Reading a minibinder's interface with the ribonuclease P protein

The target is the ribonuclease P protein component from Alphaproteobacteria: MDRLRQRADFVAAASGPRMASPAFVVQSRPRDDAGPVRVGFTVTKKVGTATERNRVRRRLRELVKRLDVISMRPHHDYVIVGRRAALDRGFETMFNDLRSALSRLERQTPRQPSDPKPHANSRTRSSE

The starting binder is a helical miniprotein of 87 residues: MNMEKAYKLGLKYVDLIFNGASDKKIYKTSKKIFKYASKLPNGKEIIKKFKKYQKKLLDDGENEAILDLFAVIKMINEELEEYLKSQ

Folding the sequences together gives this model.
């Protein structure tokens, strides 16, 4: 999982589908390359003080670090926009919010042929 | 006016947001963007959207408005490119 780093990539992602939760908004965008998932975080001055913004960024990065990569599609960029509630919303609650948002995004985004399947049905027929 | 200047100005605006620049500097930069956007056939409507989302972000503290604001910047660049090709 790589970090989204260029300002132009954030703008390019801005027209993709998105899901809001109390502590953040998640937006996704497919890419035309075979590269890994890239994740960018956006926390503007309006969220709070510099210390508060740094805390939000750290908490959101920790959520993503603990996320199973299967929950995010390869060849996609994800932008996570922090909200002030991320300062103190329960970490387990935010984690569940993030998994829910990613699941809802998956249902809105048609599956690409190169995307890994949520289940490994090519190996087994018993888990219908 | 040319597309390189428009792209650079849009990225400058985005960078000011990411670096936490003063609201005054962000507004000043948006006025430069409006000079380019005003030349579009739908320029008035585009500028109205931009101002709405900029206000939501800067005045109302709605951080998620950044997504809509960046989408408007993208739309301005795409519309300007199409407009210049038609000249």
């Amino acid at each position: 999982m790589d970090r989204l780093r260029q300002r132009a990539d954030f703008v390019a992602a801005a027209s993709g589908p998105r899901m809001a939760s109390p502590a953040f908004v998640v937006q996704s965008r497919p890419r035309d390359d075979a590269g890994p998932v890239r994740v960018g975080f956006t926390v503007t001055k309006k969220v709070g003080t510099a210390t508060e913004r740094n805390r939000v960024r750290r908490r959101l990065r920790e959520l993503v670090k603990r996320l199973d990569v299967i929950s995010m599609r390869p060849h996609h960029d994800y932008v996570i926009v922090g909200r002030r509630a991320a300062l103190d919303r329960g970490f387990e609650t935010m984690f569940n919010d993030l998994r829910s948002a990613l699941s809802r995004l998956e249902r809105q985004t048609p599956r690409q042929p190169s995307d890994p399947k949520p289940h490994a049905n090519s190996r087994t027929r018993s888990s219908e | 006016m040319n597309m390189e200047k428009a792209y650079k100005l849009g990225l400058k605006y985005v960078d000011l947001i990411f670096n936490g620049a003063s609201d005054k500097k962000i507004y000043k930069t948006s006025k430069k963007i409006f000079k380019y956007a005003s030349k579009l056939p739908n320029g008035k409507e585009i500028i109205k959207k931009f101002k709405k989302y900029q206000k939501k972000l800067l005045d109302d503290g709605e951080n998620e408005a950044i997504l809509d604001l960046f989408a408007v910047i993208k739309m301005i660049n795409e519309e300007l490119e199409e407009y210049l090709k038609s000249q």

The site on the target spans helices, strands and loops. The helices contribute Arg7, Ala8, Phe10, Val11, Ala12 and Ala14, along with Lys45, Lys46 and Val47. The strands supply Arg18, Val25, Gln27, Phe41, Thr42, Val79, Val81 and Gly82, and the loops add Ser15, Thr44 and Arg83. The surface thus mixes nonpolar, small polar and positively charged groups.

All structures and binding effects here are computed, and only experiments could confirm them. Each mutant carries a replacement in the binder and is compared with the parent, meaning the best design up to that point.

What does Leu67Tyr, in helix 4, do to the starting design?

Prediction: The mutant ranks lower and is set aside. Tyrosine puts a larger, hydroxyl-tipped ring where a branched hydrocarbon was. Neither design can be placed reliably on the target, so no particular contact explains the decline.

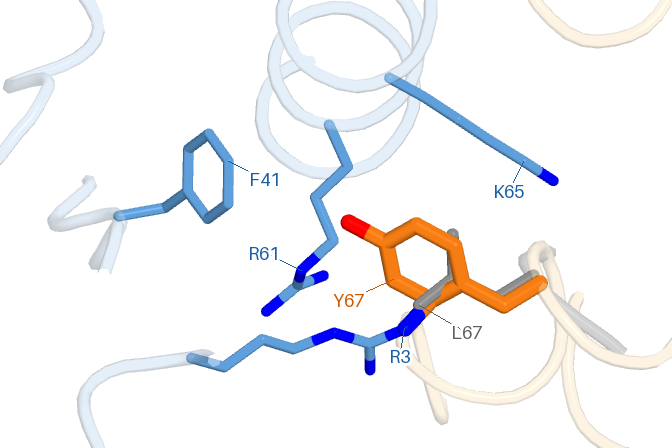
Leu67Tyr with target Arg3, Phe41, Arg61 and Lys65, the old binder laid onto the new pose; the old side chain is gray, the new one orange and the target residues blue. Only one of the repeated predictions is pictured each time, with dashes for its possible hydrogen bonds; only those that persist from model to model count as bonds in the text.

How does Asp23Tyr, in helix 2, fare?

Prediction: It is computed to be unfavorable, and aspartate stays. The binding geometry is uncertain with either residue. Giving up a negative charge could be costly against such a basic target, but that is an inference from chemistry alone.

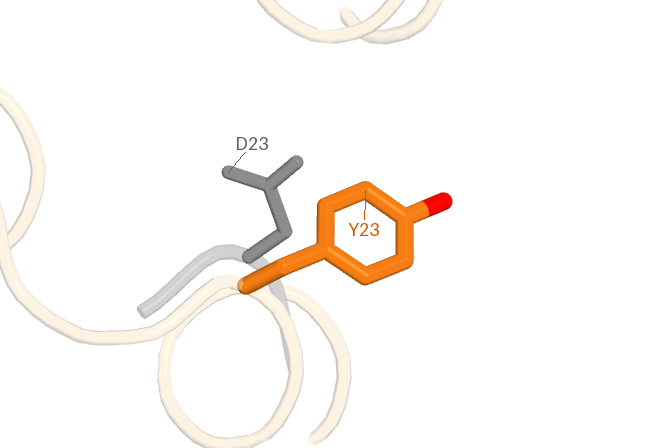
Asp23Tyr, with the old binder laid onto the new pose and no target residue near enough to draw.

What follows from Phe18Tyr, which adds a hydroxyl to a ring in helix 1?

Prediction: This mutant is less likely to bind, by the model, so phenylalanine remains. The ring becomes longer and more polar at its tip, but without a dependable pose for either design, the cause of the loss is open.

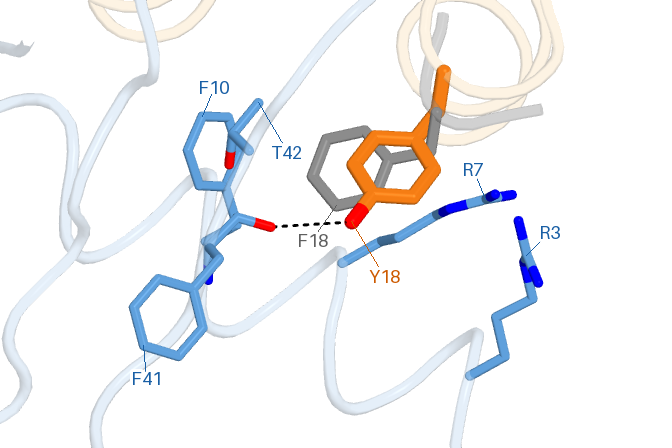
Phe18Tyr with target Arg3, Arg7, Phe10, Phe41 and Thr42.

What is the effect of Asn63Ala in helix 4?

Prediction: It is predicted to boost binding, and the mutant becomes the parent. The binder now has a credible pose, in which Ala63 just grazes target Val81 and Gly82. A methyl group may fit this close approach better than a polar amide, and alanine also favors helices. The asparagine design offers no reliable pose to help separate these explanations.

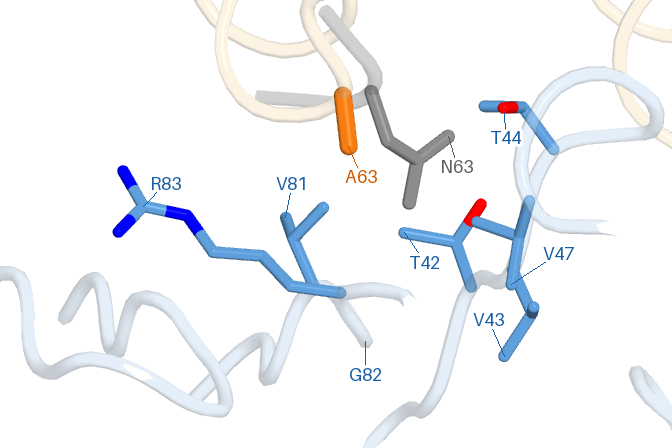
Asn63Ala with target residues including Thr44, Val81, Gly82 and Arg83.

What happens with Asp59Glu in helix 3?

Prediction: The mutant ranks about level with the parent and is not adopted. The side chain keeps its charge and grows by one methylene. Neither version makes a lasting contact with the target, which fits the lack of effect.

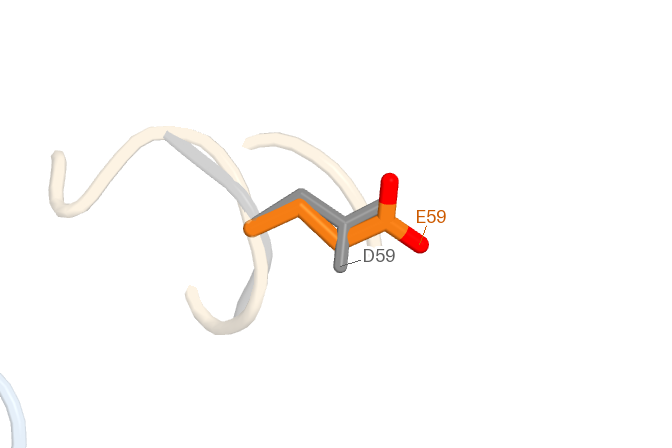
Asp59Glu, with no target residue close enough to show.

How does Ile26Met, in helix 2, compare with the parent?

Prediction: It is superior by the score and is carried forward alongside Ala63. Neither isoleucine nor methionine touches the target consistently. Elsewhere, binder Glu64 comes to rest against target Arg18, while binder Val14 and Ile66 lose their contacts with target Val11 and Val81, respectively. The flexible, unbranched methionine may adjust how the binder's helices sit together, though the contacts do not directly explain the gain.

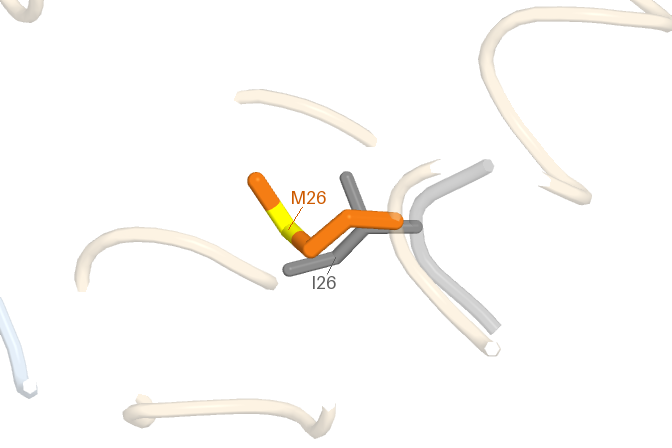
Ile26Met, with no target residue within drawing range.

What does Phe18His do in helix 1?

Prediction: It is predicted to diminish binding sharply, and the parent stands. Phe18 lies against target Arg7, Phe10 and Thr42. Histidine keeps the latter two contacts and adds a hydrogen bond to Thr42, but loses Arg7. Binder Glu64 also loses its packing and salt bridge with target Arg18, and binder Ile66 leaves target Thr44.

Since tyrosine also ranks lower here, albeit in the starting design, the position appears to prefer a wholly nonpolar ring. A new hydrogen bond does not necessarily repay what is lost around it.

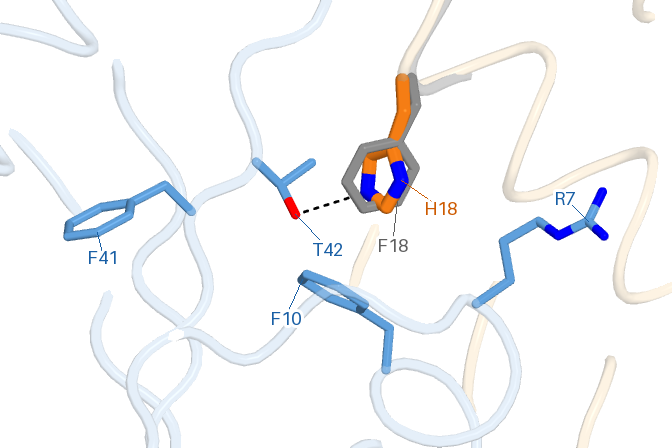
Phe18His beside target Arg7, Phe10, Phe41 and Thr42.

What does Leu57His do in helix 3?

Prediction: The mutant ranks far higher and takes over as parent, with Ala63 and Met26 retained. Leucine simply rests against target Thr44. Histidine keeps that contact, forms a hydrogen bond to Thr44 and reaches target Lys46. Binder Ile66 also regains target Val81, although binder Glu64 gives up its packing and salt bridge with target Arg18. The likely advantage is that an imidazole ring can both cover the threonine and offer it a polar partner.

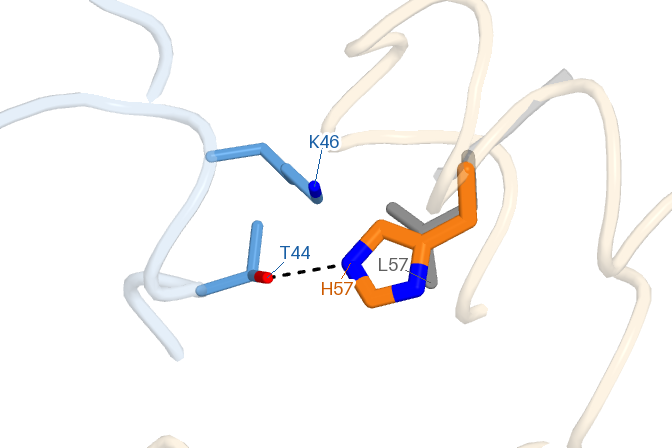
Leu57His next to target Thr44 and Lys46.

Where does Ile66Tyr, in helix 4, leave the design?

Prediction: It is much less likely to bind, by the model, so isoleucine is kept. Ile66 nestles against target Thr44 and Val81, whereas the tyrosine mutant has no well-defined placement. A space suited to a compact, branched side chain probably cannot hold a long, rigid ring.

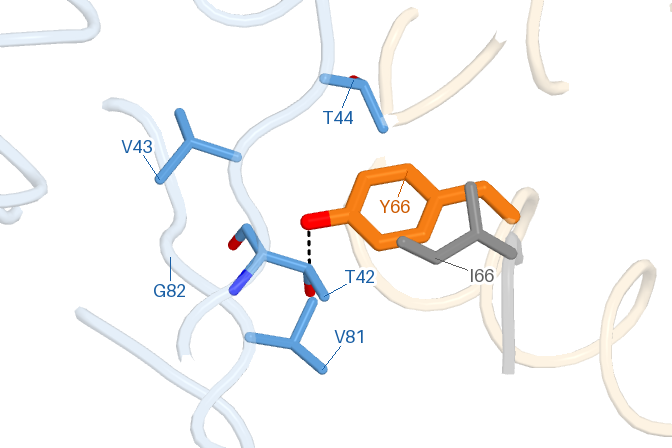
Ile66Tyr with target Thr42, Val43, Thr44, Val81 and Gly82.

What comes of Leu67Ala, one position along the same helix?

Prediction: It is computed to be strongly unfavorable and is dropped. Leu67 lies across the target's strands, touching Arg18, Val25, Gln27 and Val81. With alanine, the binder no longer settles into a trustworthy pose, presumably because a methyl group leaves much of this patch uncovered. Together with the earlier tyrosine result, this suggests a need for a nonpolar side chain of about leucine's size and shape.

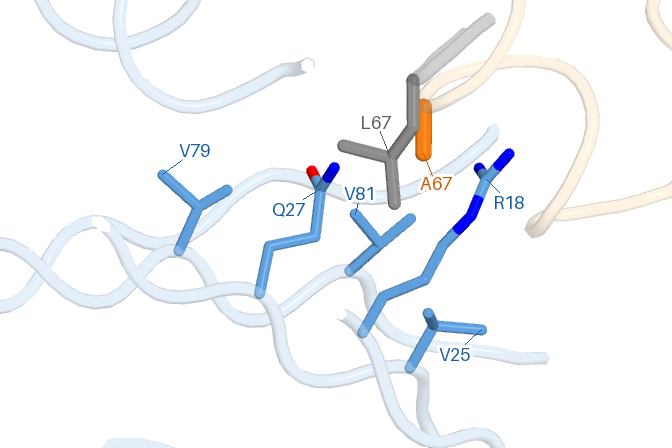
Leu67Ala with target Arg18, Val25, Gln27, Val79 and Val81.

How does the design respond to Gly20Ala, in the loop after helix 1?

Prediction: The replacement is computed to be roughly neutral, and glycine stays. Gly20 only brushes target Lys45. Alanine does the same and also skims target Arg53, while binder His57 loses its packing against target Lys46. There seems to be room for a methyl group, but little for it to gain.

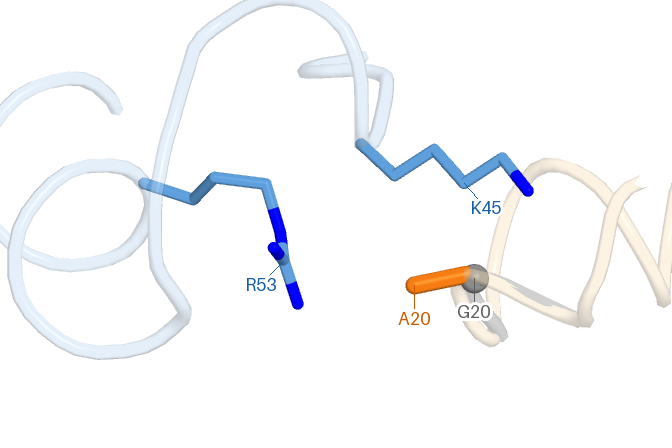
Gly20Ala near target Lys45 and Arg53.

What about Ser22Val, in the same loop?

Prediction: The mutant is far inferior by the score and is not kept. Serine makes only a glancing contact with target Lys45, yet valine leaves the whole pose uncertain. That light contact hardly accounts for so large a loss. One possibility is that valine, which branches close to the backbone, distorts the turn into helix 2.

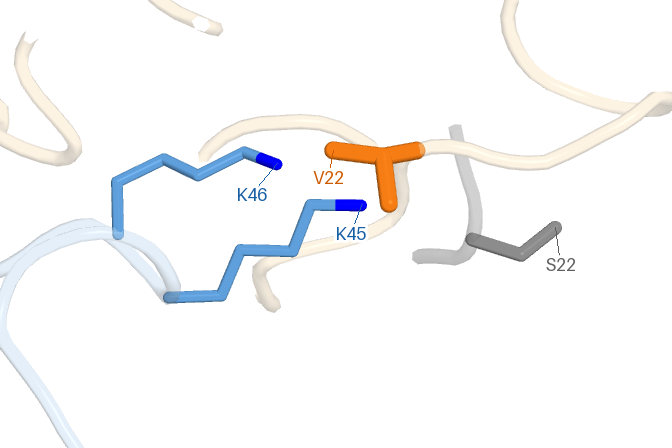
Ser22Val with target Lys45 and Lys46, the mutant laid onto the earlier design's pose.

How does Asp59Glu fare in helix 3 now that the parent carries Met26 and His57?

Prediction: It again ranks about the same, and the parent is unchanged. Neither acid engages the target steadily. Binder Lys74 picks up a contact with target Ser15, without evident benefit. In both backgrounds, the length of this acidic side chain seems to matter little.

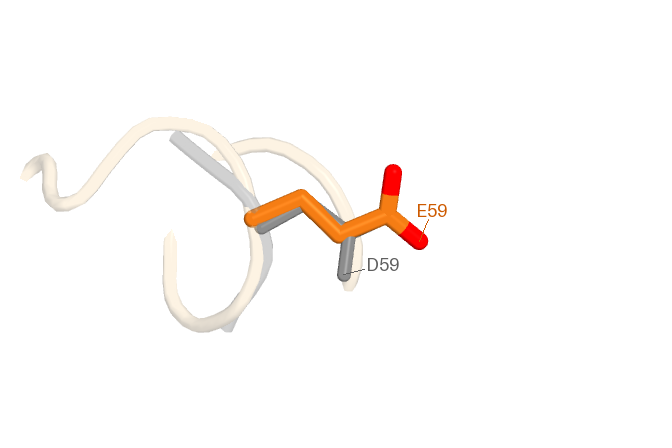
Asp59Glu, with no target residue near enough to appear.

What is the result of Asp68Tyr in helix 4?

Prediction: It is predicted to diminish binding greatly, so aspartate remains. Asp68 forms a salt bridge with target Arg18, a residue that tyrosine scarcely reaches. Aromatic rings can stack against arginine, but here the ring appears to offer no real substitute for the charge pair.

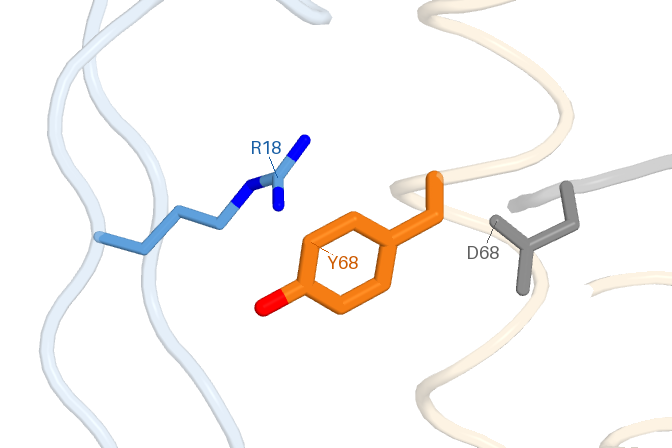
Asp68Tyr beside target Arg18.

How does His57Phe, an exchange of rings in helix 3, turn out?

Prediction: The mutant ranks far lower, and histidine is retained. Phenylalanine still lies against target Thr44 and Lys46, but cannot make the hydrogen bond to Thr44. Binder Leu58 also loses its packing with target Lys46, while binder Ile66 gains a contact with target Thr42. Both leucine and phenylalanine fall well short of histidine, which points to hydrogen bonding, more than bulk or aromatic character, as the useful property here.

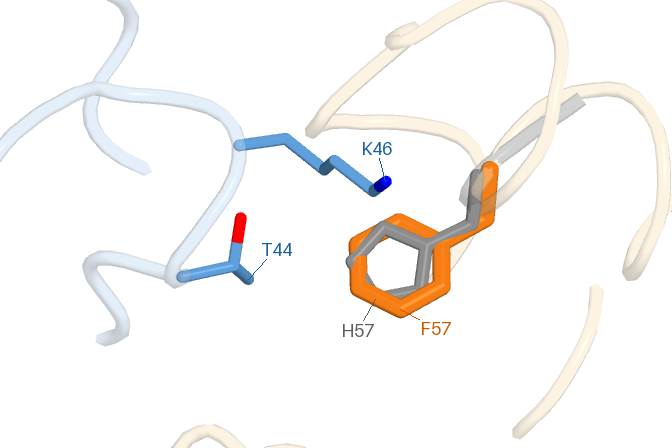
His57Phe with target Thr44 and Lys46.

What happens when Glu64Gln turns an acid in helix 4 into an amide?

Prediction: The replacement is computed to be highly unfavorable and is discarded. Both side chains touch target Val25, but only glutamate forms a salt bridge with target Arg83. Farther away, binder Asp23 loses its salt bridge to target Lys46, and binder His57 loses both its hydrogen bond to target Thr44 and its contact with Lys46. New packing of binder Ala63 against target Val81 and Arg83 does not compensate. Because glutamate and glutamine are so alike in size, the charge probably helps to position the whole binder.

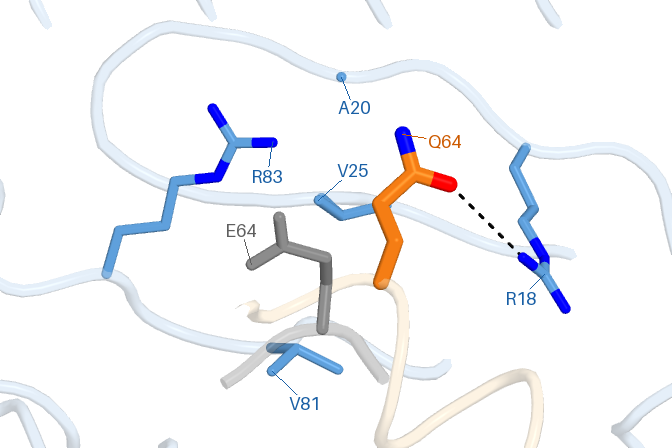
Glu64Gln with target Arg18, Ala20, Val25, Val81 and Arg83.

What does Ser22Ala do in the loop before helix 2?

Prediction: The mutant is about as likely to bind as the parent, by the model, and serine stays. Like serine, alanine lightly touches target Lys45. Binder Asp15 and Ile66 gain packing with target Arg7 and Thr42, respectively, while binder His57 loses its contact with target Lys46. The serine hydroxyl thus looks dispensable, and valine's poor showing more plausibly reflects its size or branching.

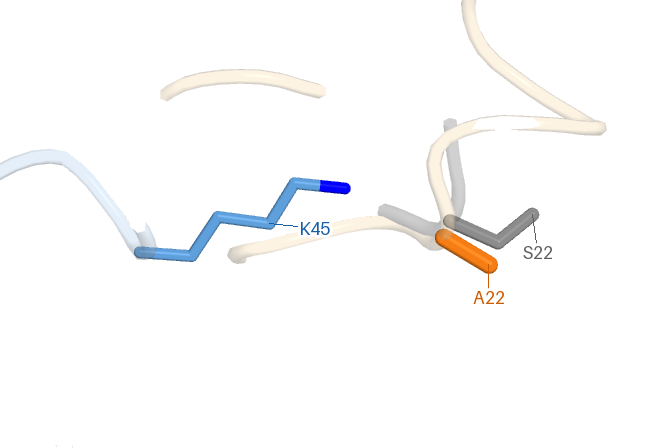
Ser22Ala near target Lys45.

How does Asp68Trp, in helix 4, compare with the parent?

Prediction: It is markedly inferior by the score, and the parent is kept. Tryptophan cannot reproduce the salt bridge to target Arg18, and the mutant has no convincing pose. Both aromatic replacements here remove a charge and add bulk, so either change could contribute to their large losses.

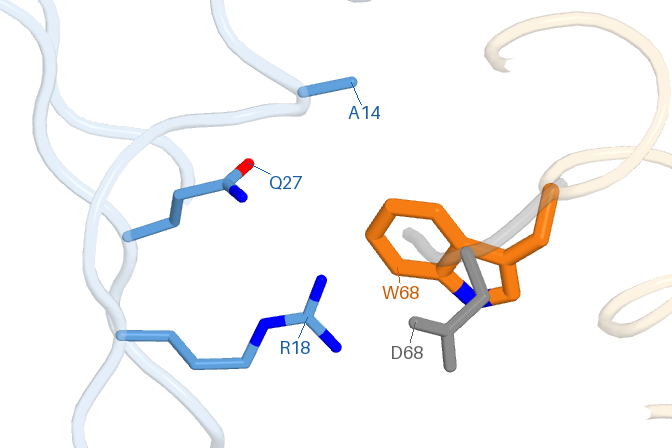
Asp68Trp with target Ala14, Arg18 and Gln27, the mutant laid onto the earlier design's pose.

The best design of the series is Ile26Met+Leu57His+Asn63Ala, which ranks far higher than the start and has a confidently predicted interface.

Its sequence is: MNMEKAYKLGLKYVDLIFNGASDKKMYKTSKKIFKYASKLPNGKEIIKKFKKYQKKHLDDGEAEAILDLFAVIKMINEELEEYLKSQ

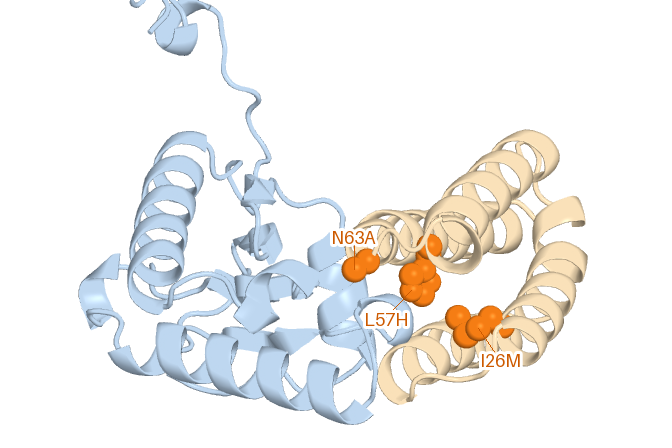
The whole final complex, with the target pale blue, the binder pale orange and the side chains that differ from the start as orange spheres.

Against this target, the predictions favor closely fitted nonpolar contacts. Binder Phe18 supplies a plain aromatic ring for target Arg7, Phe10 and Thr42. Binder Ile66 and Leu67 supply medium-sized aliphatic groups around target Val81, with Ile66 reaching Thr44 and Leu67 reaching Arg18, Val25 and Gln27. Binder Leu11, Val14, Phe70, Ala71 and Lys74 extend the modelled interface along the target stretch from Arg7 to Ser15, although no mutant tests them.

Around that core, the predictions favor acids facing the target's basic residues: binder Glu64 with target Arg83, Asp68 with target Arg18, Asp23 with target Lys45 and Lys46, and the untested Asp15 with target Arg7. At binder position 57 they favor histidine, which both packs against target Thr44 and hydrogen bonds to it. Backbone hydrogen bonds from binder Ala21 and Leu58 to target Lys45 and Lys46, respectively, complete that edge. A small alanine is preferred to asparagine at position 63, and methionine to isoleucine at position 26, away from direct contact.

The predictions argue against replacing the binder's acids at 23, 64 or 68 with uncharged residues, making the ring at 18 more polar, or leaving 57 purely nonpolar. They also disfavor tyrosine at 66 or 67, alanine at 67 and valine at 22. Small changes to alanine at 20 or 22, or to glutamate at 59, are expected to make little difference to binding.